Client: The target is a bacterial STAS domain-containing protein: MTEMFSVDVQEKDGGVVILRTHGYLNNLLGKEIISICEEKIEAGKTHFLIDFKDTQLVNSLGISILLEVIQKLQMVGGALGSFNLSPMVNKTFIIMGLDQYSNVFTDETEAVKAYLN

The starting nanobody, numbered sequentially along its chain, is: QVQLQESGGGLVQAGGSLRLSCAASGRTFSIEIMGWFRQAPGTEREFVAAIFWSDGSAYYADSVKGRFTISIDKAKNTVYLQMNSLKPEDTAVYYCAALSNDVEDDGKLYWGQGTQVTVSS

Predicted complex (target, then binder):
């Protein structure tokens, strides 16, 4: 049985892309995230949000892929943000320095509002 | 690969204590986080506690805060769960878990086979 993971993609009015992840953020889920982000960047999207509600754990491999996504977004003037982080996910963000290269929001409303303009 | 073996479960009266152990073997240098989950019959597996291997930072579910303590012995690649003031609601199979950063296994979450904890009133 393969490890279960998925990403629900939602595009908001104003062009913000929300990735709602399920499962643990490791190399497998990370590869799916970056694949989706690359496709949307080619379609002109620049601002992305990750909803961690259903992702309670991440490892350094998954975070390294998110750093790669951040780099790609910086090249097009965009940004990556995150919300609904568990305390453990937040700890891993801090350990890997991701909180210094991306926005961490309290909830979806705050996050979407920040990126609508 | 990582193998996890739990021990220390059993039957205890409400208000009592148990200490669970989980020994990791195999490619243990890749472990970033170890923790405990539990599952009662007819329920989803729920988070209990986790500890970061790097600095020993510990995190707990609200239902066990103040009663359970997670700790590690890095020399033995072992995580412990000290369970005090046990309640019948704590009855479950307790699973050890380890989150790896090994690229060879795509950073897999490993599970032990579980150990039964039964709290009688």

Consultant: All structures and binding effects discussed here are computed, and none is measured.

Client: The first candidate is Y59M. The binder's Y59, in CDR2, rests against target P87, M88 and K91. How does the mutation affect binding?

Consultant: Predicted binding suffers, and the complex has no reliable model. Flexible methionine probably cannot replace a flat ring across that patch.

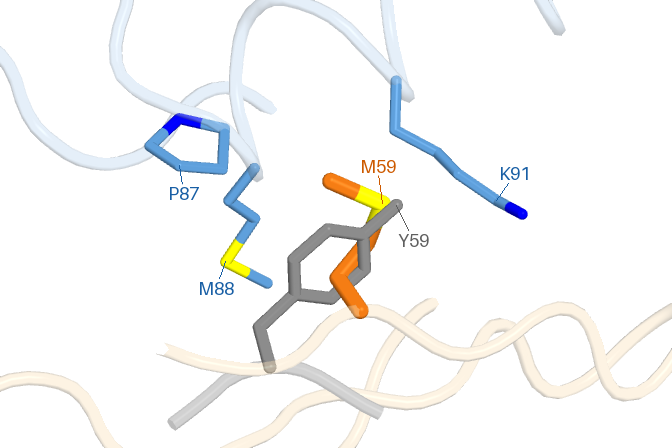
Y59M beside target P87, M88 and K91, with the old side chain gray, the new one orange and target residues blue. Dashes in these pictures mark polar contacts in a single prediction; the discussion ignores those that don't recur across predictions.

Client: D102 in CDR3 only grazes target L61. Does D102N reduce binding?

Consultant: No, predicted binding increases, so this becomes the best design so far. Asparagine also just grazes L61, but binder G107 gains a backbone hydrogen bond to target Y24, and binder L109 meets target E3. Removing the charge may help indirectly by resettling the loop.

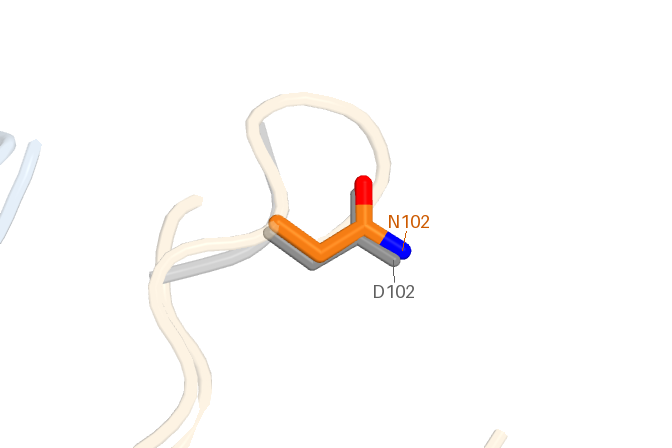
D102N, with no target residue near enough to draw.

Client: Next come I33L, V103R and D106N. In CDR1, I33 brushes target V58. In CDR3, V103 lies against target L61, while D106 hydrogen-bonds to target N26 and N27 and contacts N27 and L28. Does this candidate bind more tightly?

Consultant: Yes, it is predicted to, and all three carry forward. L33 brushes target L57 and M88, R103 stays on L61, and N106 keeps both hydrogen bonds and the L28 contact. Framework F37 also reaches target L57, which may help, but no single mutation can be credited.

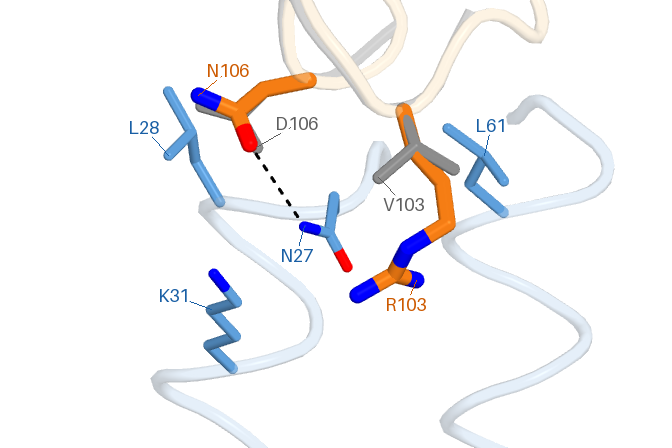
D106N and V103R with target N27, L28, K31 and L61.

Client: K108 in CDR3 has slight contact with target Y24. Where does K108P stand against the best design so far?

Consultant: About level in the predictions, so it is not kept. Proline skims target E3, Y24 and N26, and the lysine apparently contributes little.

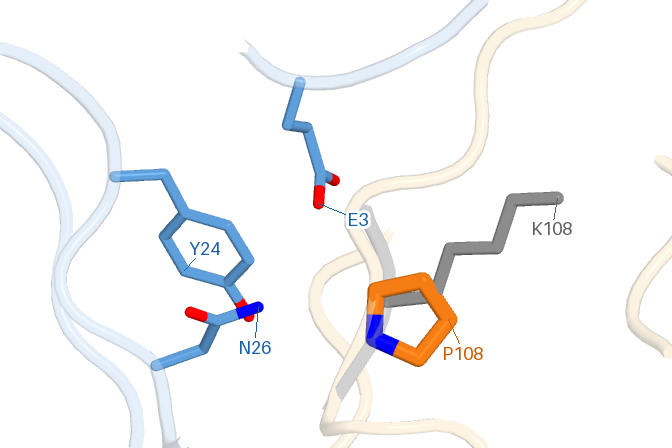
K108P near target E3, Y24 and N26.

Client: Is Y59F, at the tyrosine lying on target P87, M88 and K91, a better binder?

Consultant: No, they are predicted to be on par, and tyrosine stays. Phenylalanine covers the same three residues, though binder F37 leaves target L57. Given the methionine result, the ring seems to matter more than the hydroxyl.

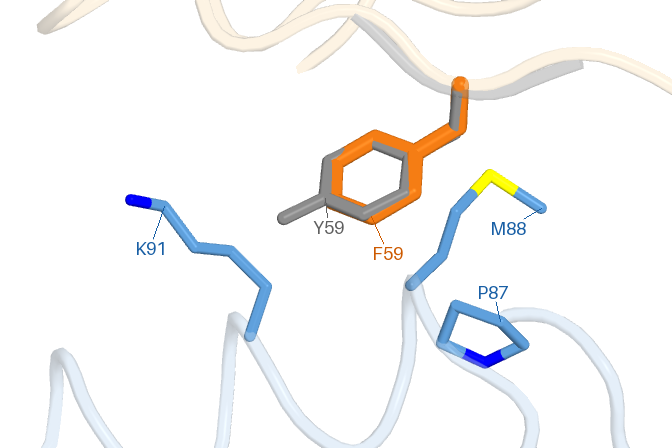
Y59F against target P87, M88 and K91.

Client: Take E32T, Y59D, L99M and R103A. In CDR1, E32 contacts target N59 and hydrogen-bonds to the backbone and side chain of S60. Y59 covers the target's P87 patch, L99 in CDR3 meets target Y24 and L57, and R103 meets target L61. Do they strengthen binding?

Consultant: No, predicted binding is far weaker, with no dependable pose. Losing the ring and shortening the side chain that reaches S60 are plausible causes, but the four effects cannot be separated.

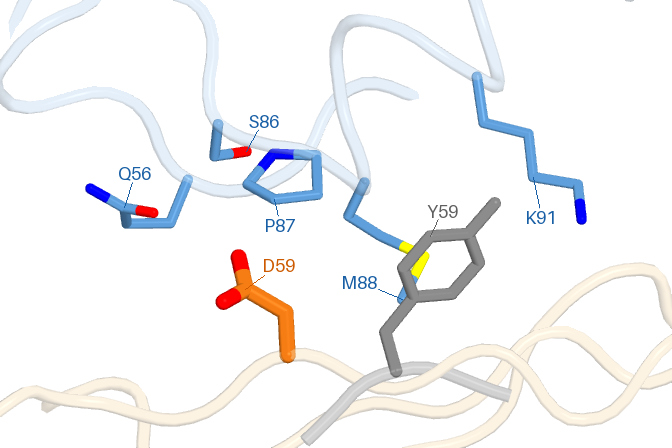
Y59D with target Q56, S86, P87, M88 and K91.

Client: L109 in CDR3 sits against target E3 and Y24. What is the effect of L109Y?

Consultant: Predicted binding suffers badly. Tyrosine contacts target Y24 and L57 and gives up E3. That shift hardly explains so large a drop, though the ring may be too bulky here.

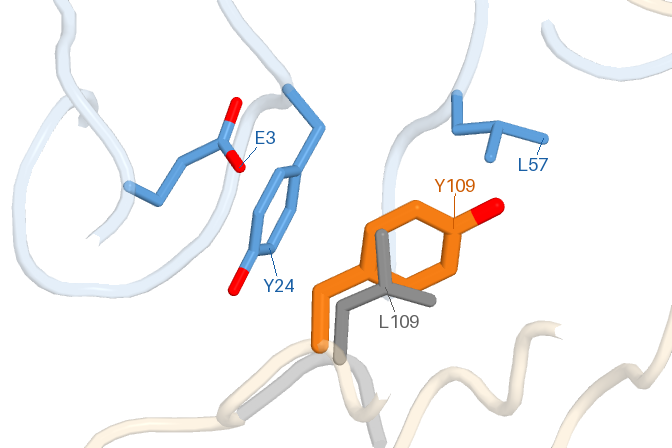
L109Y among target E3, Y24 and L57.

Client: S57 in CDR2 hydrogen-bonds to target K91. Does S57G reduce binding?

Consultant: Yes, sharply, according to the prediction. Glycine has no lasting target contact, and binder F37 slips off target L57. The serine hydroxyl probably helps hold the lysine, and glycine may also loosen the loop.

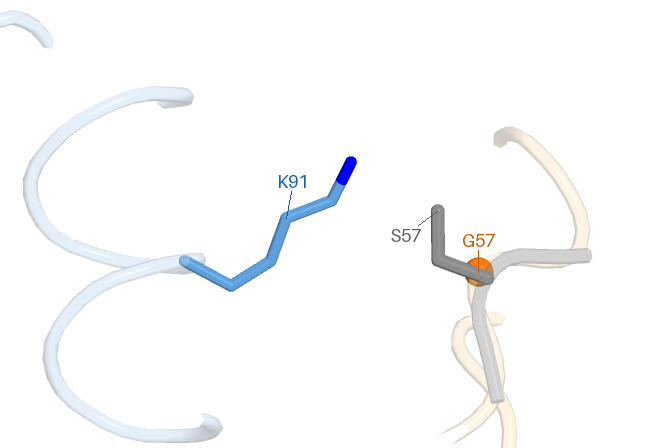
S57G beside target K91.

Client: Now E32N, L33Q, D55Q and S100N. E32 bonds to target S60, L33 brushes target L57 and M88, D55 in CDR2 forms a salt bridge with target K91, and the backbone of S100 in CDR3 bonds to target N59. Is binding tighter?

Consultant: No, it is predicted to be much weaker, and the pose is uncertain. The candidate removes the charge paired with K91, shortens the partner of S60 and puts a polar group by hydrophobic residues. Any of these could contribute.

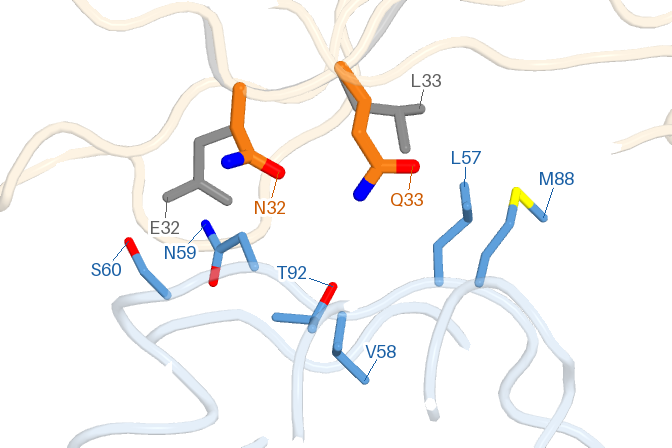
E32N and L33Q, laid onto the earlier design's pose, with target L57, V58, N59, S60, M88 and T92.

Client: R103 rests on target L61. Where does the reversal R103V stand?

Consultant: Level in predicted binding, so arginine remains. Valine also rests on L61, while binder L109 loses target E3. Nonpolar contact seems sufficient, suggesting that the earlier triple mutation owed its gain more to I33L, D106N or both.

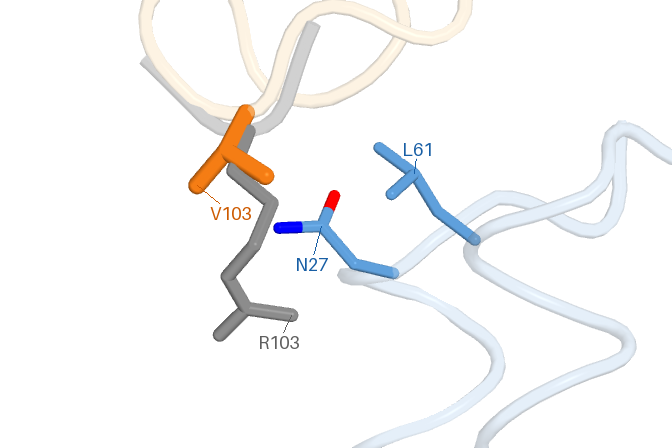
R103V with target N27 and L61.

Client: Consider L33F, A50I, Y59R and N106S. L33 and CDR2's A50 lightly touch target M88, Y59 covers the target's P87 patch, and N106 engages target N26, N27 and L28. Is this a better binder?

Consultant: No, it is predicted to be far poorer, and no convincing complex emerges. Larger side chains may crowd M88, and arginine replaces the ring with a positive charge near target K91, but neither cause is isolated.

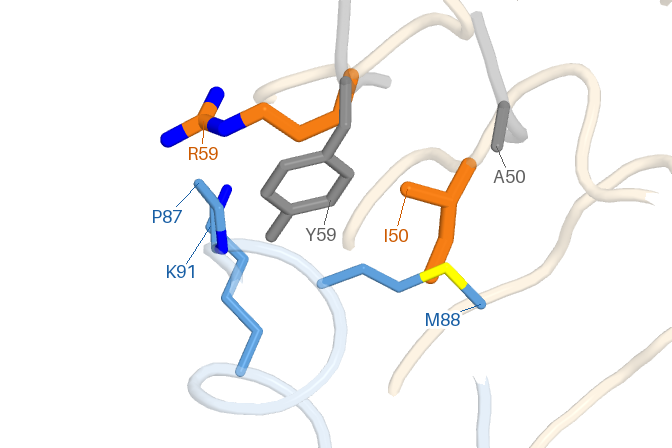
Y59R and A50I near target P87, M88 and K91.

Client: L99 lies against target Y24 and L57. Does L99V strengthen binding?

Consultant: Yes, predicted binding strengthens, making this the best design so far. Valine contacts target Y24 and N59, and binder L33 settles onto target M88, although binder G107 loses its bond to target N26. A shorter hydrophobic side chain may let the surfaces fit more closely.

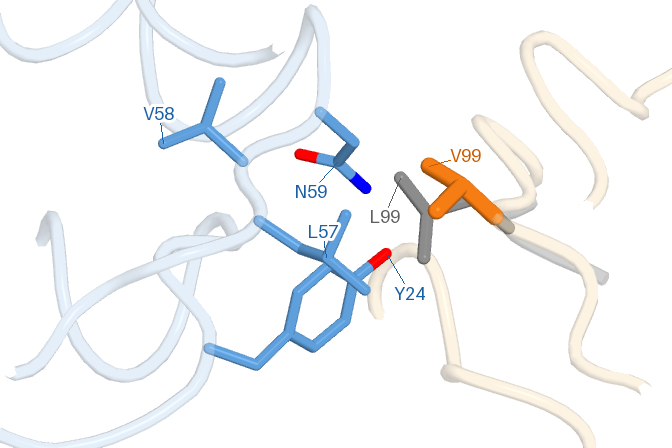
L99V with target Y24, L57, V58 and N59.

Client: What about E32Q, S100N and N106L? E32 bonds to target S60, S100 to target N59, and N106 to target N26 and N27 while touching L28.

Consultant: Predicted binding suffers. Q32 and N100 preserve their contacts, but L106 keeps only the backbone bond to N26. Binder V99 gains target L57 as binder L33 leaves M88. Leucine's inability to hydrogen-bond to N27 is a likely cause, though untested alone.

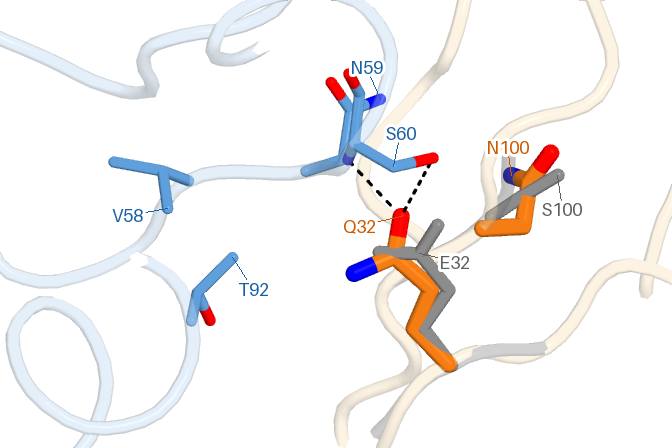
E32Q and S100N with target V58, N59, S60 and T92.

Client: K108 still grazes target Y24. Does K108P reduce binding now that valine is at 99?

Consultant: No, predicted binding holds, and the best design so far is unchanged. Proline again skims target E3, Y24 and N26. Binder V99 and G107 gain contacts with target L57 and N26, while binder L109 and W111 lose target E3, perhaps an even trade.

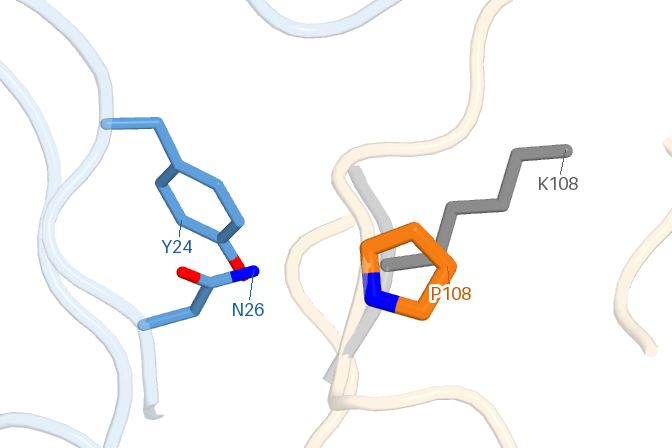
K108P beside target Y24 and N26.

Client: Next are Y59K, N101L and N102L. Y59 covers the target's P87 patch. In CDR3, N101 brushes target N59, S60 and L61, and N102 brushes L61. Does this candidate bind more tightly?

Consultant: No, far less tightly by prediction, without a trustworthy pose. Lysine removes the ring and may repel target K91, though the two leucines could share the blame.

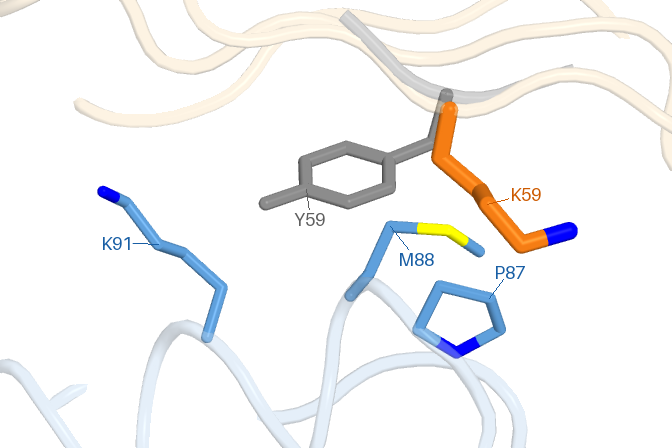
Y59K, laid onto the earlier design's pose, with target P87, M88 and K91.

Client: Where does a candidate with G56D, N102D, D105I and K108P stand? G56 in CDR2 and D105 in CDR3 have no stable target contact, N102 grazes target L61, and K108 grazes target Y24.

Consultant: Ahead in predicted binding, so all four carry forward. D56 and I105 make no stable contact, D102 grazes L61, and P108 skims target E3 and Y24. Binder V99 gains target L57 and the binder's S100 backbone bonds to Y24, while binder Y59 loses target M88 and binder W111 loses E3. Loop shape or charge may be responsible, but the contacts do not settle it. Asparagine at 102 is evidently dispensable in this setting.

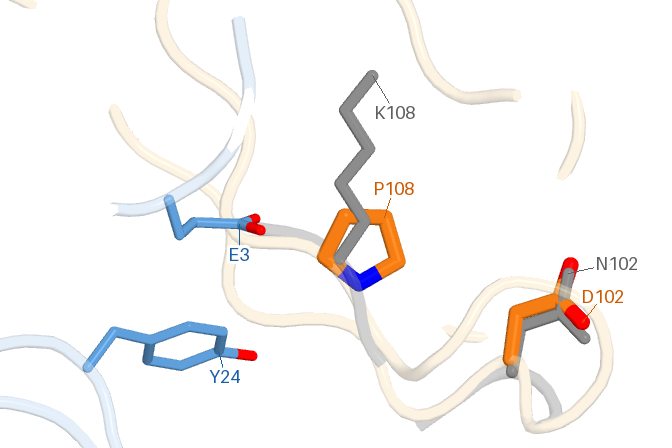
K108P and N102D with target E3 and Y24.

Client: V99 now contacts target Y24, L57 and N59. Is V99S a better binder?

Consultant: No, it is predicted to be poorer. Serine keeps only Y24. Some contacts form elsewhere, but binder A50 leaves target M88 and binder S100 loses its bond to Y24. With leucine also behind valine, this site seems to prefer a compact hydrophobic group.

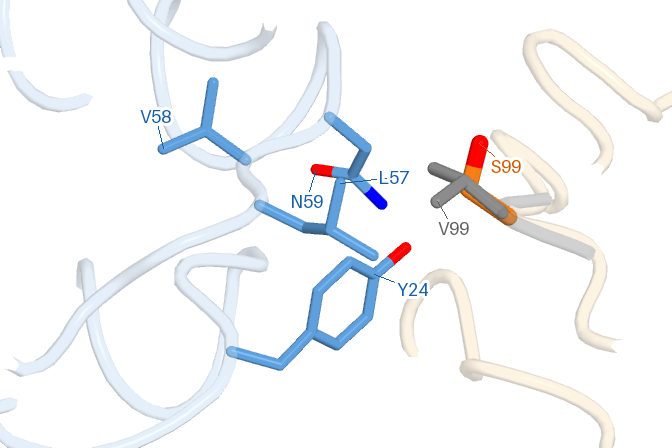
V99S with target Y24, L57, V58 and N59.

Client: Do L33V, A50L, D102E and P108A strengthen binding? L33 and A50 both press on target M88, D102 grazes target L61, and P108 skims target E3 and Y24.

Consultant: No, predicted binding gets much weaker. V33 and L50 still meet M88, E102 grazes L61, and A108 skims only Y24. Binder V99 shifts from target L57 to M88, framework F47 loses M88, and S100 loses its bond to target Y24. Leucine at 50 may disturb the fit around M88, but that is not isolated.

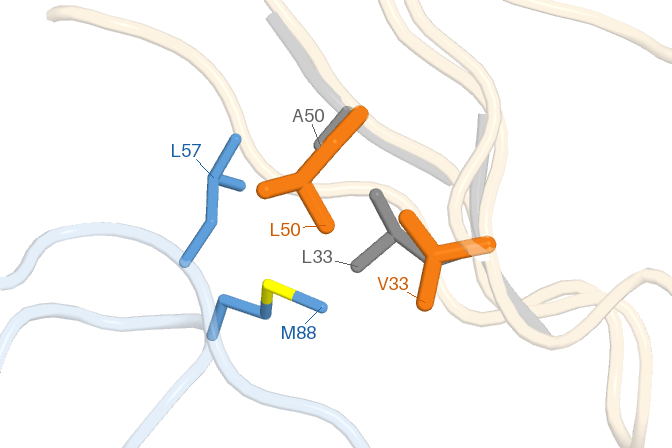
L33V and A50L near target L57 and M88.

Client: Which design is best overall?

Consultant: The one carrying I33L, G56D, L99V, V103R, D105I, D106N and K108P, with aspartate restored at 102. It has a confidently modelled interface and is predicted to bind far better than the start: QVQLQESGGGLVQAGGSLRLSCAASGRTFSIELMGWFRQAPGTEREFVAAIFWSDDSAYYADSVKGRFTISIDKAKNTVYLQMNSLKPEDTAVYYCAAVSNDREINGPLYWGQGTQVTVSS

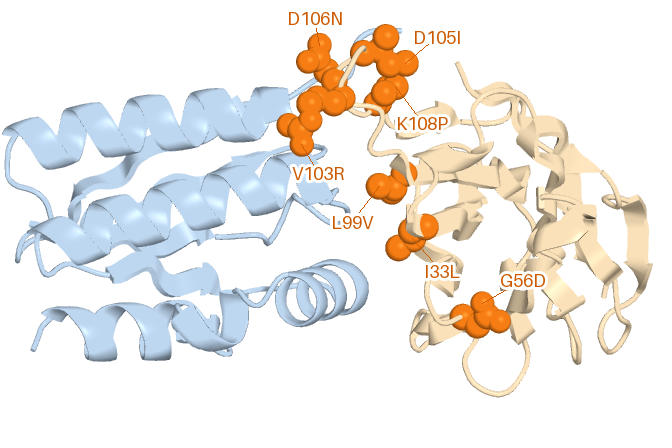
The final complex, with the target pale blue, the binder pale orange and side chains that differ from the start as orange spheres.

Client: What does this target want from a binder?

Consultant: Around target P87, M88, K91 and I95, the predictions favor aromatic rings at binder positions 52 and 59, with D55 and the S57 hydroxyl holding K91. Binder L33, F47 and a small A50 surround target M88. At target Y24 and L57, they favor compact valine at 99 and leucine at 109, with F37 also on L57.

The better designs keep hydrogen bonds from binder E32 to target S60, from N106 to target N26 and N27, and from the backbones of S100 and G107 to target Y24 and N59. Position 103 accepts arginine or valine, and 108 lysine or proline.

The predictions argue against losing the ring at 59, glycine at 57, serine at 99 and tyrosine at 109. Less certainly, since these come only in combinations, they also disfavor extra bulk at 50, a shorter side chain at 32 and leucine at 106.